User: The target is a STAS domain-containing protein from Gammaproteobacteria.

Target sequence: MGNSMDPVHIEHTADTTHVALEAALGIRDARALHEKLNTVLAAATAIVIDGSRIERLDAAAMQVLAGFTRAARQRGLALTWHSPSPVLQQAARVLGLEIILEMAS

Starting antibody Fv, numbered sequentially along each chain: VH: QVQLVQSGAEVKKPGASVKVSCKASGYDLFFAFIHWVRQAPGQGLEWMGETLDLFDLITYNEKFKGKATMTRDTSTSTAYMELSSLRSEDTAVYYCTIESVTSYAFKYWGQGTLVTVSS VL: DIVMTQTPLSLSVTPGQPASISCRSSQSLLYNNGYNYLEWYLQKPGQSPKLLIYKASSRASGVPDRFSGSGSGTDFTLKISRVEAEDVGVYYCFQTLQLPNTFGQGTKLEIK

Predicted structure:
């Protein structure tokens, strides 16, 4: 059994990939996030991102998420957010990234 | 201050190859799309493709698949585009441009590299 | 591929007069997030292209307010309220909604 502080948990279903973000995402997670989220893009399915656990994130984590949503959109992959936390929503508003991150209510 | 500096003009014979470089300063290329755009003499702009190191993505416009090879060296902040089996139709100015994952458009452009293919 | 069609392909304008350039896309550029993935670029003679407008109507930093973009869906317009000598060049619309990203043919603006 691996001992891991993975910044993201991924679960594939038949036509949807579920992405659950962990509570703290920061610059030390940025490159590890890239690996995990790249597998989601490769799966080429609809994507549901669960941001409900996010309690802390920084600018590097936001850049990773912005690049991810942009890459998914350009590849025609449907992407929806499930319950983005208040912290995540505030960070997106302050940074002007709500449109790029596709966080619609 | 973000700046993109491209390699100098090249004159090549048909059948040769050329590798154009694009060195970025003032920006972390890991979080940037690098796009390549060509402009044949007297013609409009044409999007060739993009790369993004963040997700190991390389996407070519189908027209240039097999002709162009786009690579990067993040340690030197340099993007490359190699054109193979050059023909006279490949004579053009080739631009690199950068798009941040948090931006909306091509804000920073290289100065362009003229590649001339002549017998 | 999304085809971008500009009109006119060339125009000649007396300094101080307005100019208007149309761009039509073969598919809607309006996405579910309310964003039109349409940009305008100016390429001055001998120079690299320079961003003027993004999101169909937002001016890039440092672009004079005499430039404005409008439109949504498939029909977009770039307007210059009073053309100045430094506005000479070729104007391109560009879509980033889907790959491959595509430019319009360009509109050459000259001073009469």
């Amino acid at each position: 059994m691996g001992n891991s502080m993975d910044p993201v948990h991924i679960e594939h279903t038949a036509d949807t990939t579920h992405v659950a973000l962990e509570a703290a995402l920061g610059i030390r997670d940025a490159r590890a996030l890239h690996e995990k989220l790249n597998t989601v893009l490769a799966a080429a399915t609809a994507i549901v991102i669960d941001g409900s656990r996010i309690e802390r994130l920084d600018a590097a984590a936001m850049q990773v998420l912005a690049g991810f949503t942009r890459a998914a959109r350009q590849r025609g992959l449907a992407l929806t957010w499930h319950s983005p936390s208040p912290v995540l929503q505030q960070a997106a508003r302050v940074l002007g990234l709500e449109i790029i991150l596709e966080m619609a209510s | 201050q973000v700046q993109l500096v491209q390699s100098g003009a090249e004159v090549k014979k048909p059948g040769a190859s050329v590798k154009v470089s694009c060195k970025a300063s003032g920006y972390d290329l890991f979080f940037a799309f690098i796009h390549w755009v060509r402009q044949a003499p007297g013609q409009g702009l044409e999007w060739m493709g993009e790369t993004l190191d963040l997700f190991d993505l390389i996407t070519y416009n189908e027209k240039f698949k097999g002709k162009a090879t786009m690579t990067r060296d993040t340690s030197t902040s340099t993007a490359y585009m190699e054109l193979s089996s050059l023909r006279s139709e490949d004579t053009a100015v080739y631009y690199c441009t950068i798009e941040s994952v948090t931006s909306y458009a091509f804000k920073y452009w290289g100065q362009g590299t003229l590649v001339t293919v002549s017998s | 591929d999304i085809v971008m069609t500009q009109t006119p392909l060339s125009l000649s304008v007396t300094p101080g007069q307005p100019a208007s350039i149309s761009c039509r896309s073969s598919q809607s550029l309006l996405y579910n997030n309310g964003y039109n993935y349409l940009e305008w670029y100016l390429q001055k003679p001998g120079q690299s292209p320079k961003l003027l407008i993004y999101k169909a109507s937002s001016r890039a930093s440092g672009v004079p307010d005499r430039f404005s973009g409008s439109g949504s869906g498939t029909d977009f317009t770039l307007k210059i309220s009073r053309v100045e000598a430094e506005d000479v060049g070729v104007y391109y619309c560009f879509q980033t909604l889907q790959l491959p990203n595509t430019f319009g043919q360009g509109t050459k603006l000259e001073i009469k």

All structures and binding effects here are computed predictions, not measurements.

For the first trial, sort heavy-chain F31->Y + D56->E + T59->N by predicted effect: stronger binder, weaker binder, or no change?

Model: Weaker, by prediction. In the parent sequence, F31 rests against target Q63, D56 grazes H34 and N38, and T59 hydrogen-bonds to R75. The variant has no reliable pose, so the cause is unclear.

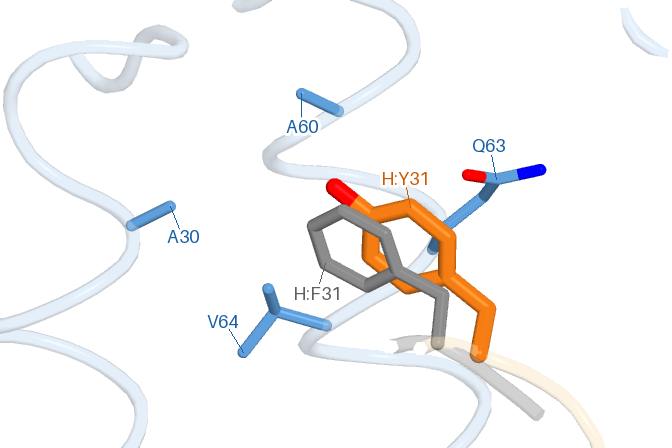
Heavy-chain F31->Y near target Q63 and V64, with the old side chain gray, the new orange and target residues blue. The close-ups each come from a single predicted structure, whose polar contacts are dashed; the discussion ignores those that don't recur across predictions.

User: Is heavy-chain L57->E + light-chain L99->T bad news for binding?

Model: Yes, predicted binding suffers. The leucines lie against target R75 and Q74, respectively. Polar replacements may sacrifice that packing, but the variant cannot be placed confidently.

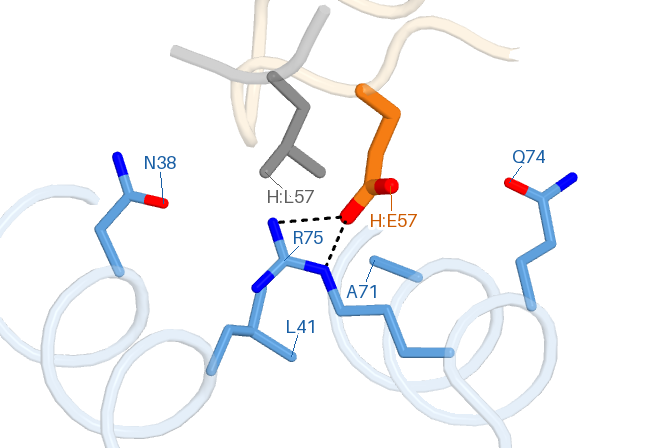
Heavy-chain L57->E near target Q74 and R75.

User: Is heavy-chain L29->F + F31->V + F106->E worth pursuing?

Model: Yes, it is predicted to bind far better and becomes the parent sequence. V31 keeps the contact with target Q63 using a smaller side chain, while positions 29 and 106 have no lasting target contact before or after. Heavy-chain F33 and E50 now reach target Q74, and heavy-chain F55 reaches V64. The loops may sit better, though no single change can take credit.

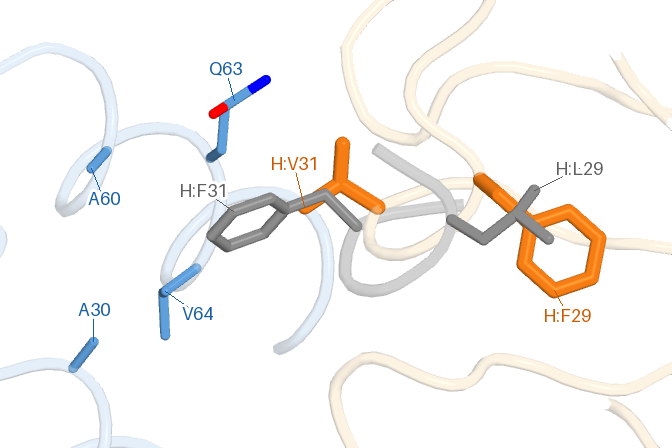
Heavy-chain F31->V + L29->F near target A30, A60, Q63 and V64.

User: Assess whether heavy-chain L57->F + Y104->F + light-chain T96->Y damages binding.

Model: It does; modelled binding falls sharply. F57 adds target L41 and A71 to its R75 contact, while heavy-chain F55 loses L41, suggesting competition for space. F104 still meets target R70 and I100, and Y96 keeps the backbone hydrogen bond to R73. These contacts hardly explain so large a drop.

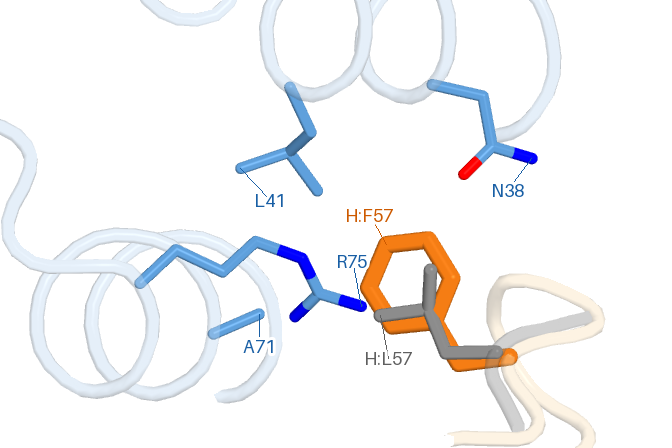
Heavy-chain L57->F near target L41, A71 and R75.

User: Does heavy-chain F33->Y + E99->D + V101->Y raise, lower or preserve binding?

Model: It lowers predicted binding greatly, leaving no dependable pose. In the parent sequence all three engage target R70: F33 by packing, E99 by a salt bridge and V101 by a backbone hydrogen bond. Aspartate may be too short, or tyrosine too bulky where V101 meets target A66 and G67.

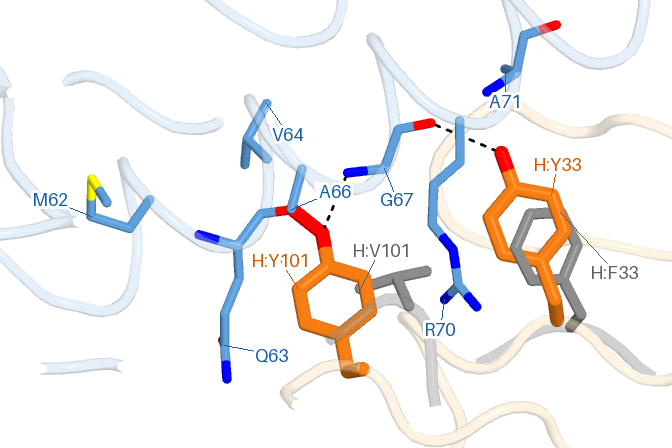
Heavy-chain V101->Y + F33->Y near target A66, G67 and R70.

User: Give a verdict on heavy-chain T102->Y + light-chain Y35->K + Y37->F: is predicted binding tighter, looser or the same?

Model: Looser, in the model. Y102 trades target L97 for A66 and hydrogen-bonds to the Q63 backbone. K35 gives up the packing on target I99, and F37, lacking a hydroxyl, loses the hydrogen bond to R73. Heavy-chain bonds to target N38 and R75 also disappear, so the losses plausibly outweigh the gains.

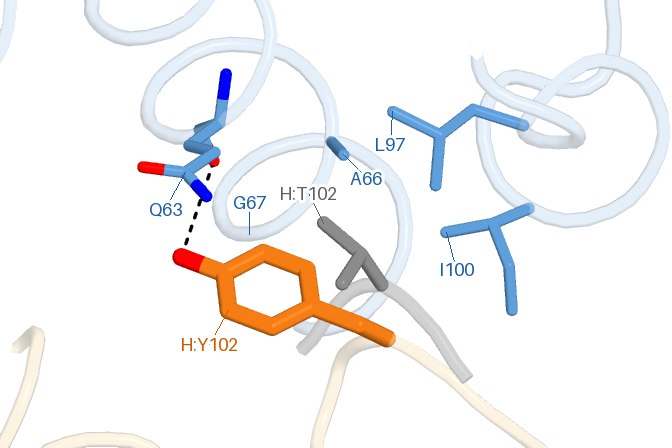
Heavy-chain T102->Y near target Q63, A66 and L97.

User: Where does heavy-chain A32->S + light-chain T96->D belong: stronger, weaker or unchanged?

Model: Stronger, as computed, and both changes carry forward. Position 32 stays off the target, and D96 keeps the backbone hydrogen bond to target R73. A negative charge might suit this arginine-rich surface, but no new salt bridge appears, and the contacts leave the gain unexplained.

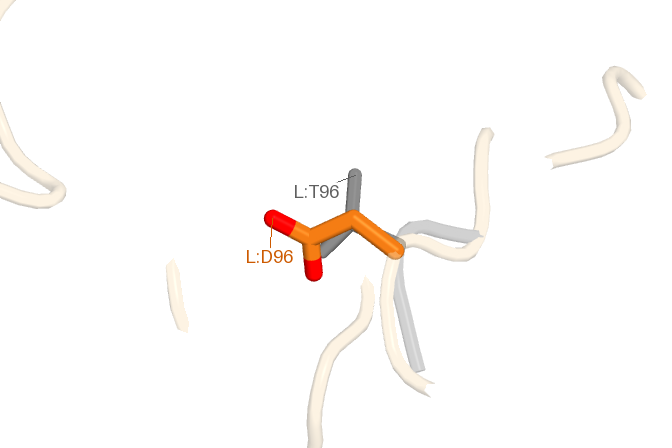
Light-chain T96->D, with no target residue close enough to show.

User: Is heavy-chain F55->V + light-chain N32->Y + L97->F bad news?

Model: Yes, predicted binding suffers badly. F55, in CDR-H2, spreads over target H34, L37, N38, L41, V64, G67 and F68; valine keeps only H34, probably too small to cover this largely nonpolar patch. Y32 gains a hydrogen bond to target E102, but F97 loses the backbone bond to R73, and the pose moves.

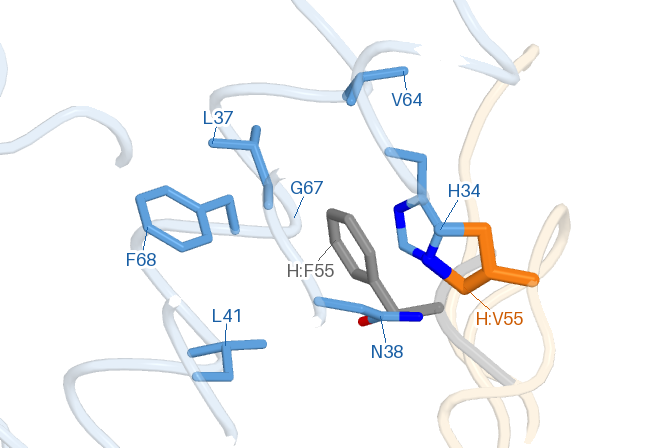
Heavy-chain F55->V near target H34, L37, N38, L41 and F68.

User: Is heavy-chain V31->D + light-chain Y31->I + L97->I worth pursuing?

Model: No, it is expected to bind worse. Heavy-chain D31 only brushes target Q63, where valine packed. Light-chain I31 still meets target R73 and E102 but cannot replace tyrosine's hydrogen bond to E102. Light-chain positions 96 and 97 both lose their backbone bonds to target R73, perhaps because β-branched isoleucine distorts CDR-L3.

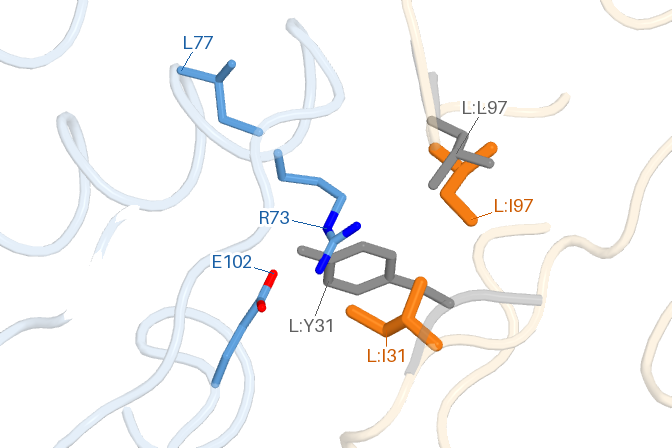
Light-chain Y31->I + L97->I near target R73, L77 and E102.

User: Does heavy-chain E99->L + S100->L + light-chain Y31->K damage binding?

Model: It does, severely, in the prediction. The leucines remove E99's salt bridge and S100's backbone hydrogen bond to target R70, and the antibody shifts. Heavy-chain L99 finds target I100, and K31 forms a salt bridge with E102 while losing R73. That apparently cannot make up for the lost partners of target R70.

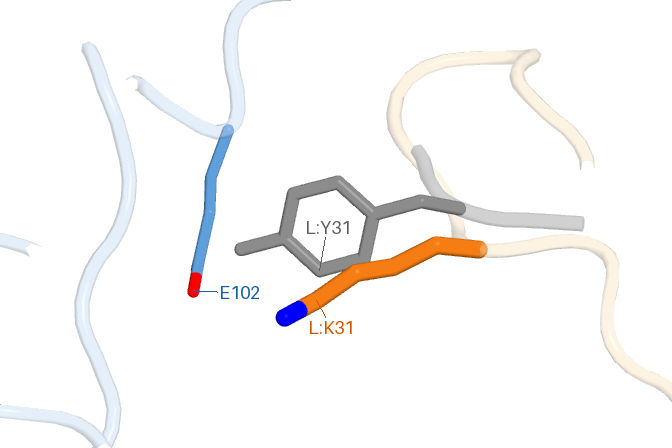
Light-chain Y31->K near target E102, with the old binder overlaid on the new pose.

User: Does heavy-chain L52->S + I58->A + light-chain Y35->V raise, lower or preserve binding?

Model: It raises predicted binding, giving a new parent sequence. S52 loses a faint contact with target G67, position 58 remains off the target, and V35 merely skims I99, where tyrosine packed. Meanwhile heavy-chain F30 settles onto target I27, A30 and A60, although heavy-chain F33 and E50 leave Q74. Smaller side chains may let CDR-H1 reach this hydrophobic patch.

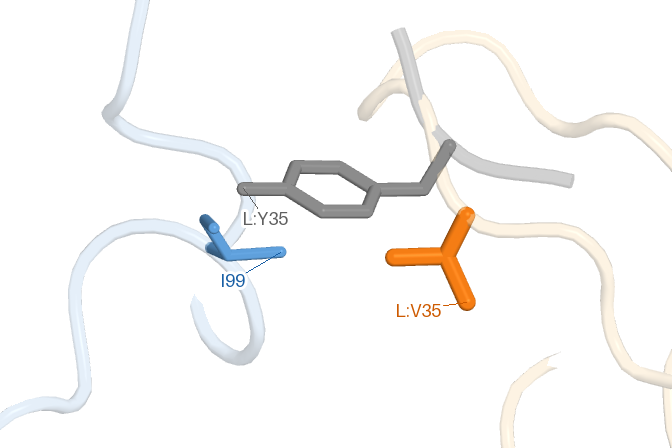
Light-chain Y35->V near target I99.

User: Your verdict on heavy-chain F55->L + T102->V + light-chain N101->Q?

Model: Looser, by prediction. L55 moves its packing from target H34 and N38 to G67 and F68, with a backbone hydrogen bond to N38. V102 keeps target L97 but loses Q63, while Q101 preserves the hydrogen bond to Q74. Heavy-chain F30 also leaves target I27 and A60. Which change matters is unresolved.

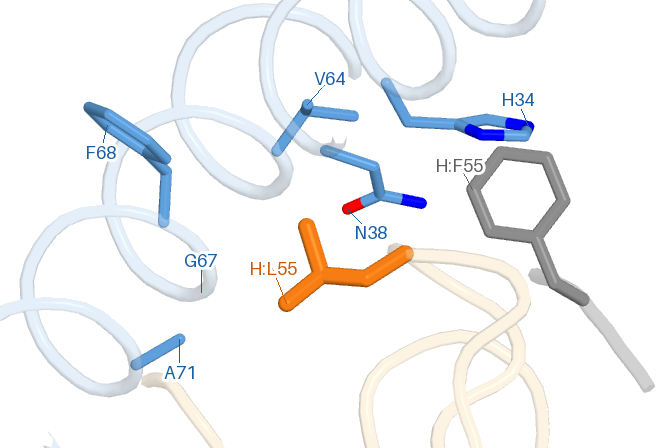
Heavy-chain F55->L near target H34, N38, G67 and F68, with the old binder overlaid on the new pose.

User: Sort heavy-chain E50->Y + V101->P + light-chain Y31->L: stronger, weaker or unchanged?

Model: Much weaker, as modelled. Y50 forfeits glutamate's salt bridge with target R70, P101 loses Q63, and L31 keeps R73 but loses E102. Heavy-chain F30 leaves its patch too. Removing a charged partner of target R70 is a plausible contributor.

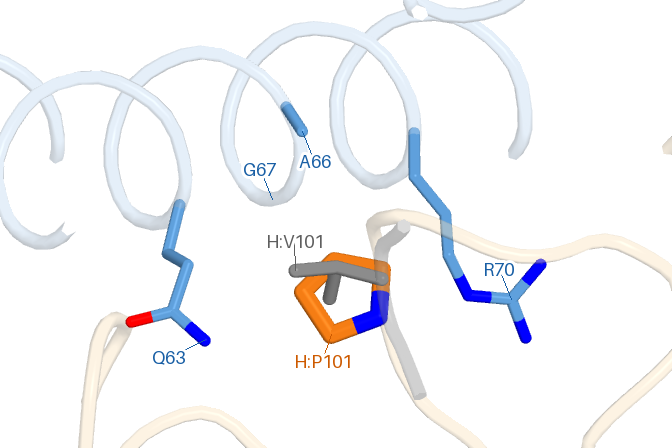
Heavy-chain V101->P near target Q63, A66, G67 and R70.

User: Is heavy-chain V101->A + light-chain N101->H bad news?

Model: Yes, computed binding drops. Alanine only grazes target Q63, A66 and G67, probably underfilling the space valine occupied. Histidine keeps the hydrogen bond to target Q74 and adds packing, but light-chain D96 and L99 lose backbone bonds to that residue.

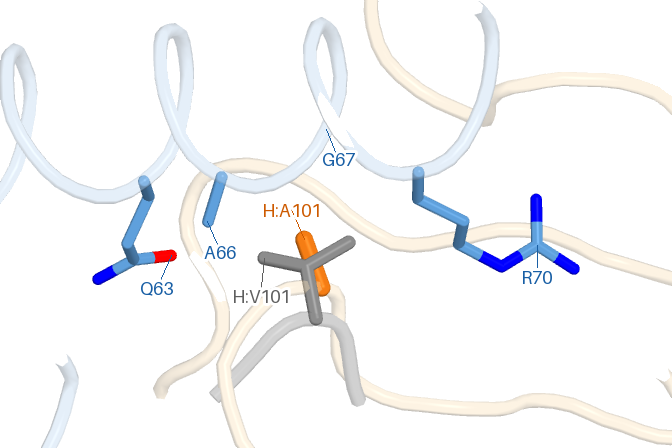
Heavy-chain V101->A near target Q63, A66, G67 and R70.

User: Is heavy-chain F55->L + light-chain D96->N worth pursuing?

Model: Not for binding, which is predicted to stay about level, so the parent sequence stands. L55 swaps packing on target H34 and N38 for L41 and a backbone bond to N38. N96 retains the backbone bonds to target R73 and Q74, suggesting its charge is dispensable. Heavy-chain F30 again leaves target I27 and A60, so neither that loss nor leucine alone readily explains the earlier drop with F55->L.

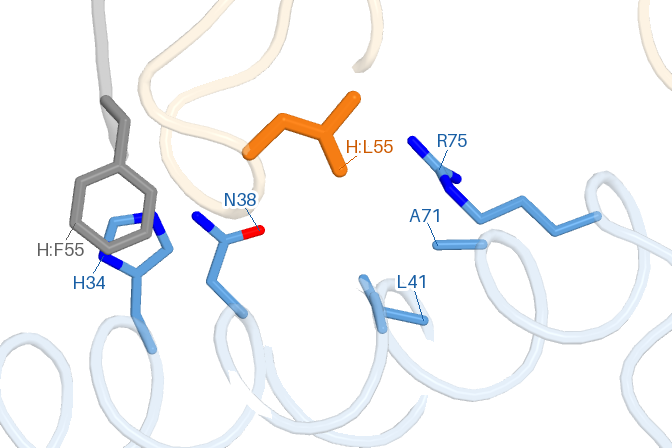
Heavy-chain F55->L near target H34, N38 and L41, with the old binder overlaid on the new pose.

User: Which design is best overall, and what does this target want?

Model: The best carries heavy-chain L29->F + F31->V + A32->S + L52->S + I58->A + F106->E and light-chain Y35->V + T96->D. It is predicted to bind far better than the start, with a confidently modelled interface.

Final sequence: VH: QVQLVQSGAEVKKPGASVKVSCKASGYDFFVSFIHWVRQAPGQGLEWMGETSDLFDLATYNEKFKGKATMTRDTSTSTAYMELSSLRSEDTAVYYCTIESVTSYAEKYWGQGTLVTVSS VL: DIVMTQTPLSLSVTPGQPASISCRSSQSLLYNNGVNYLEWYLQKPGQSPKLLIYKASSRASGVPDRFSGSGSGTDFTLKISRVEAEDVGVYYCFQDLQLPNTFGQGTKLEIK

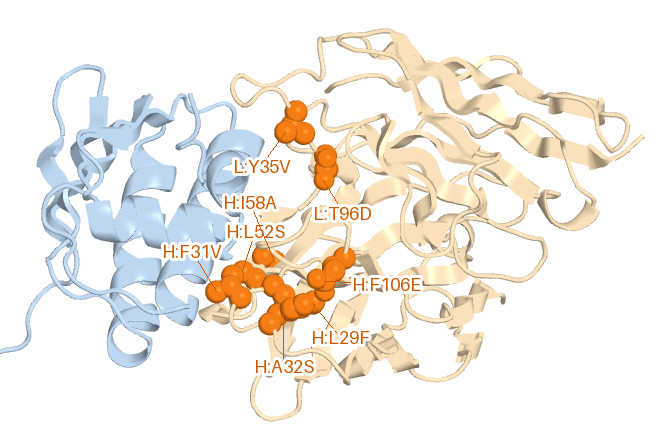
The final complex, with the target pale blue, the binder pale orange and side chains that differ from the start as orange spheres.

The predictions favor surrounding target R70 with heavy-chain glutamates at 50 and 99 and the ring of F33. They favor compact heavy-chain V31, V101 and T102 around target Q63, heavy-chain F30 on the I27, A30 and A60 patch, and a sizeable hydrophobe at heavy-chain 55, where leucine can be tolerated.

On the light chain, they favor tyrosines at 31 and 37, whose hydroxyls bond to target E102 and R73, and a CDR-L3 that keeps L97 and its backbone bonds to target R73 and Q74.

Since every trial combines changes, individual lessons are inferences. The predictions argue against removing the acidic partners of target R70, replacing heavy-chain V101 with alanine, proline or tyrosine, shrinking heavy-chain 55 to valine, or counting on extra aromatic contact to improve predicted binding.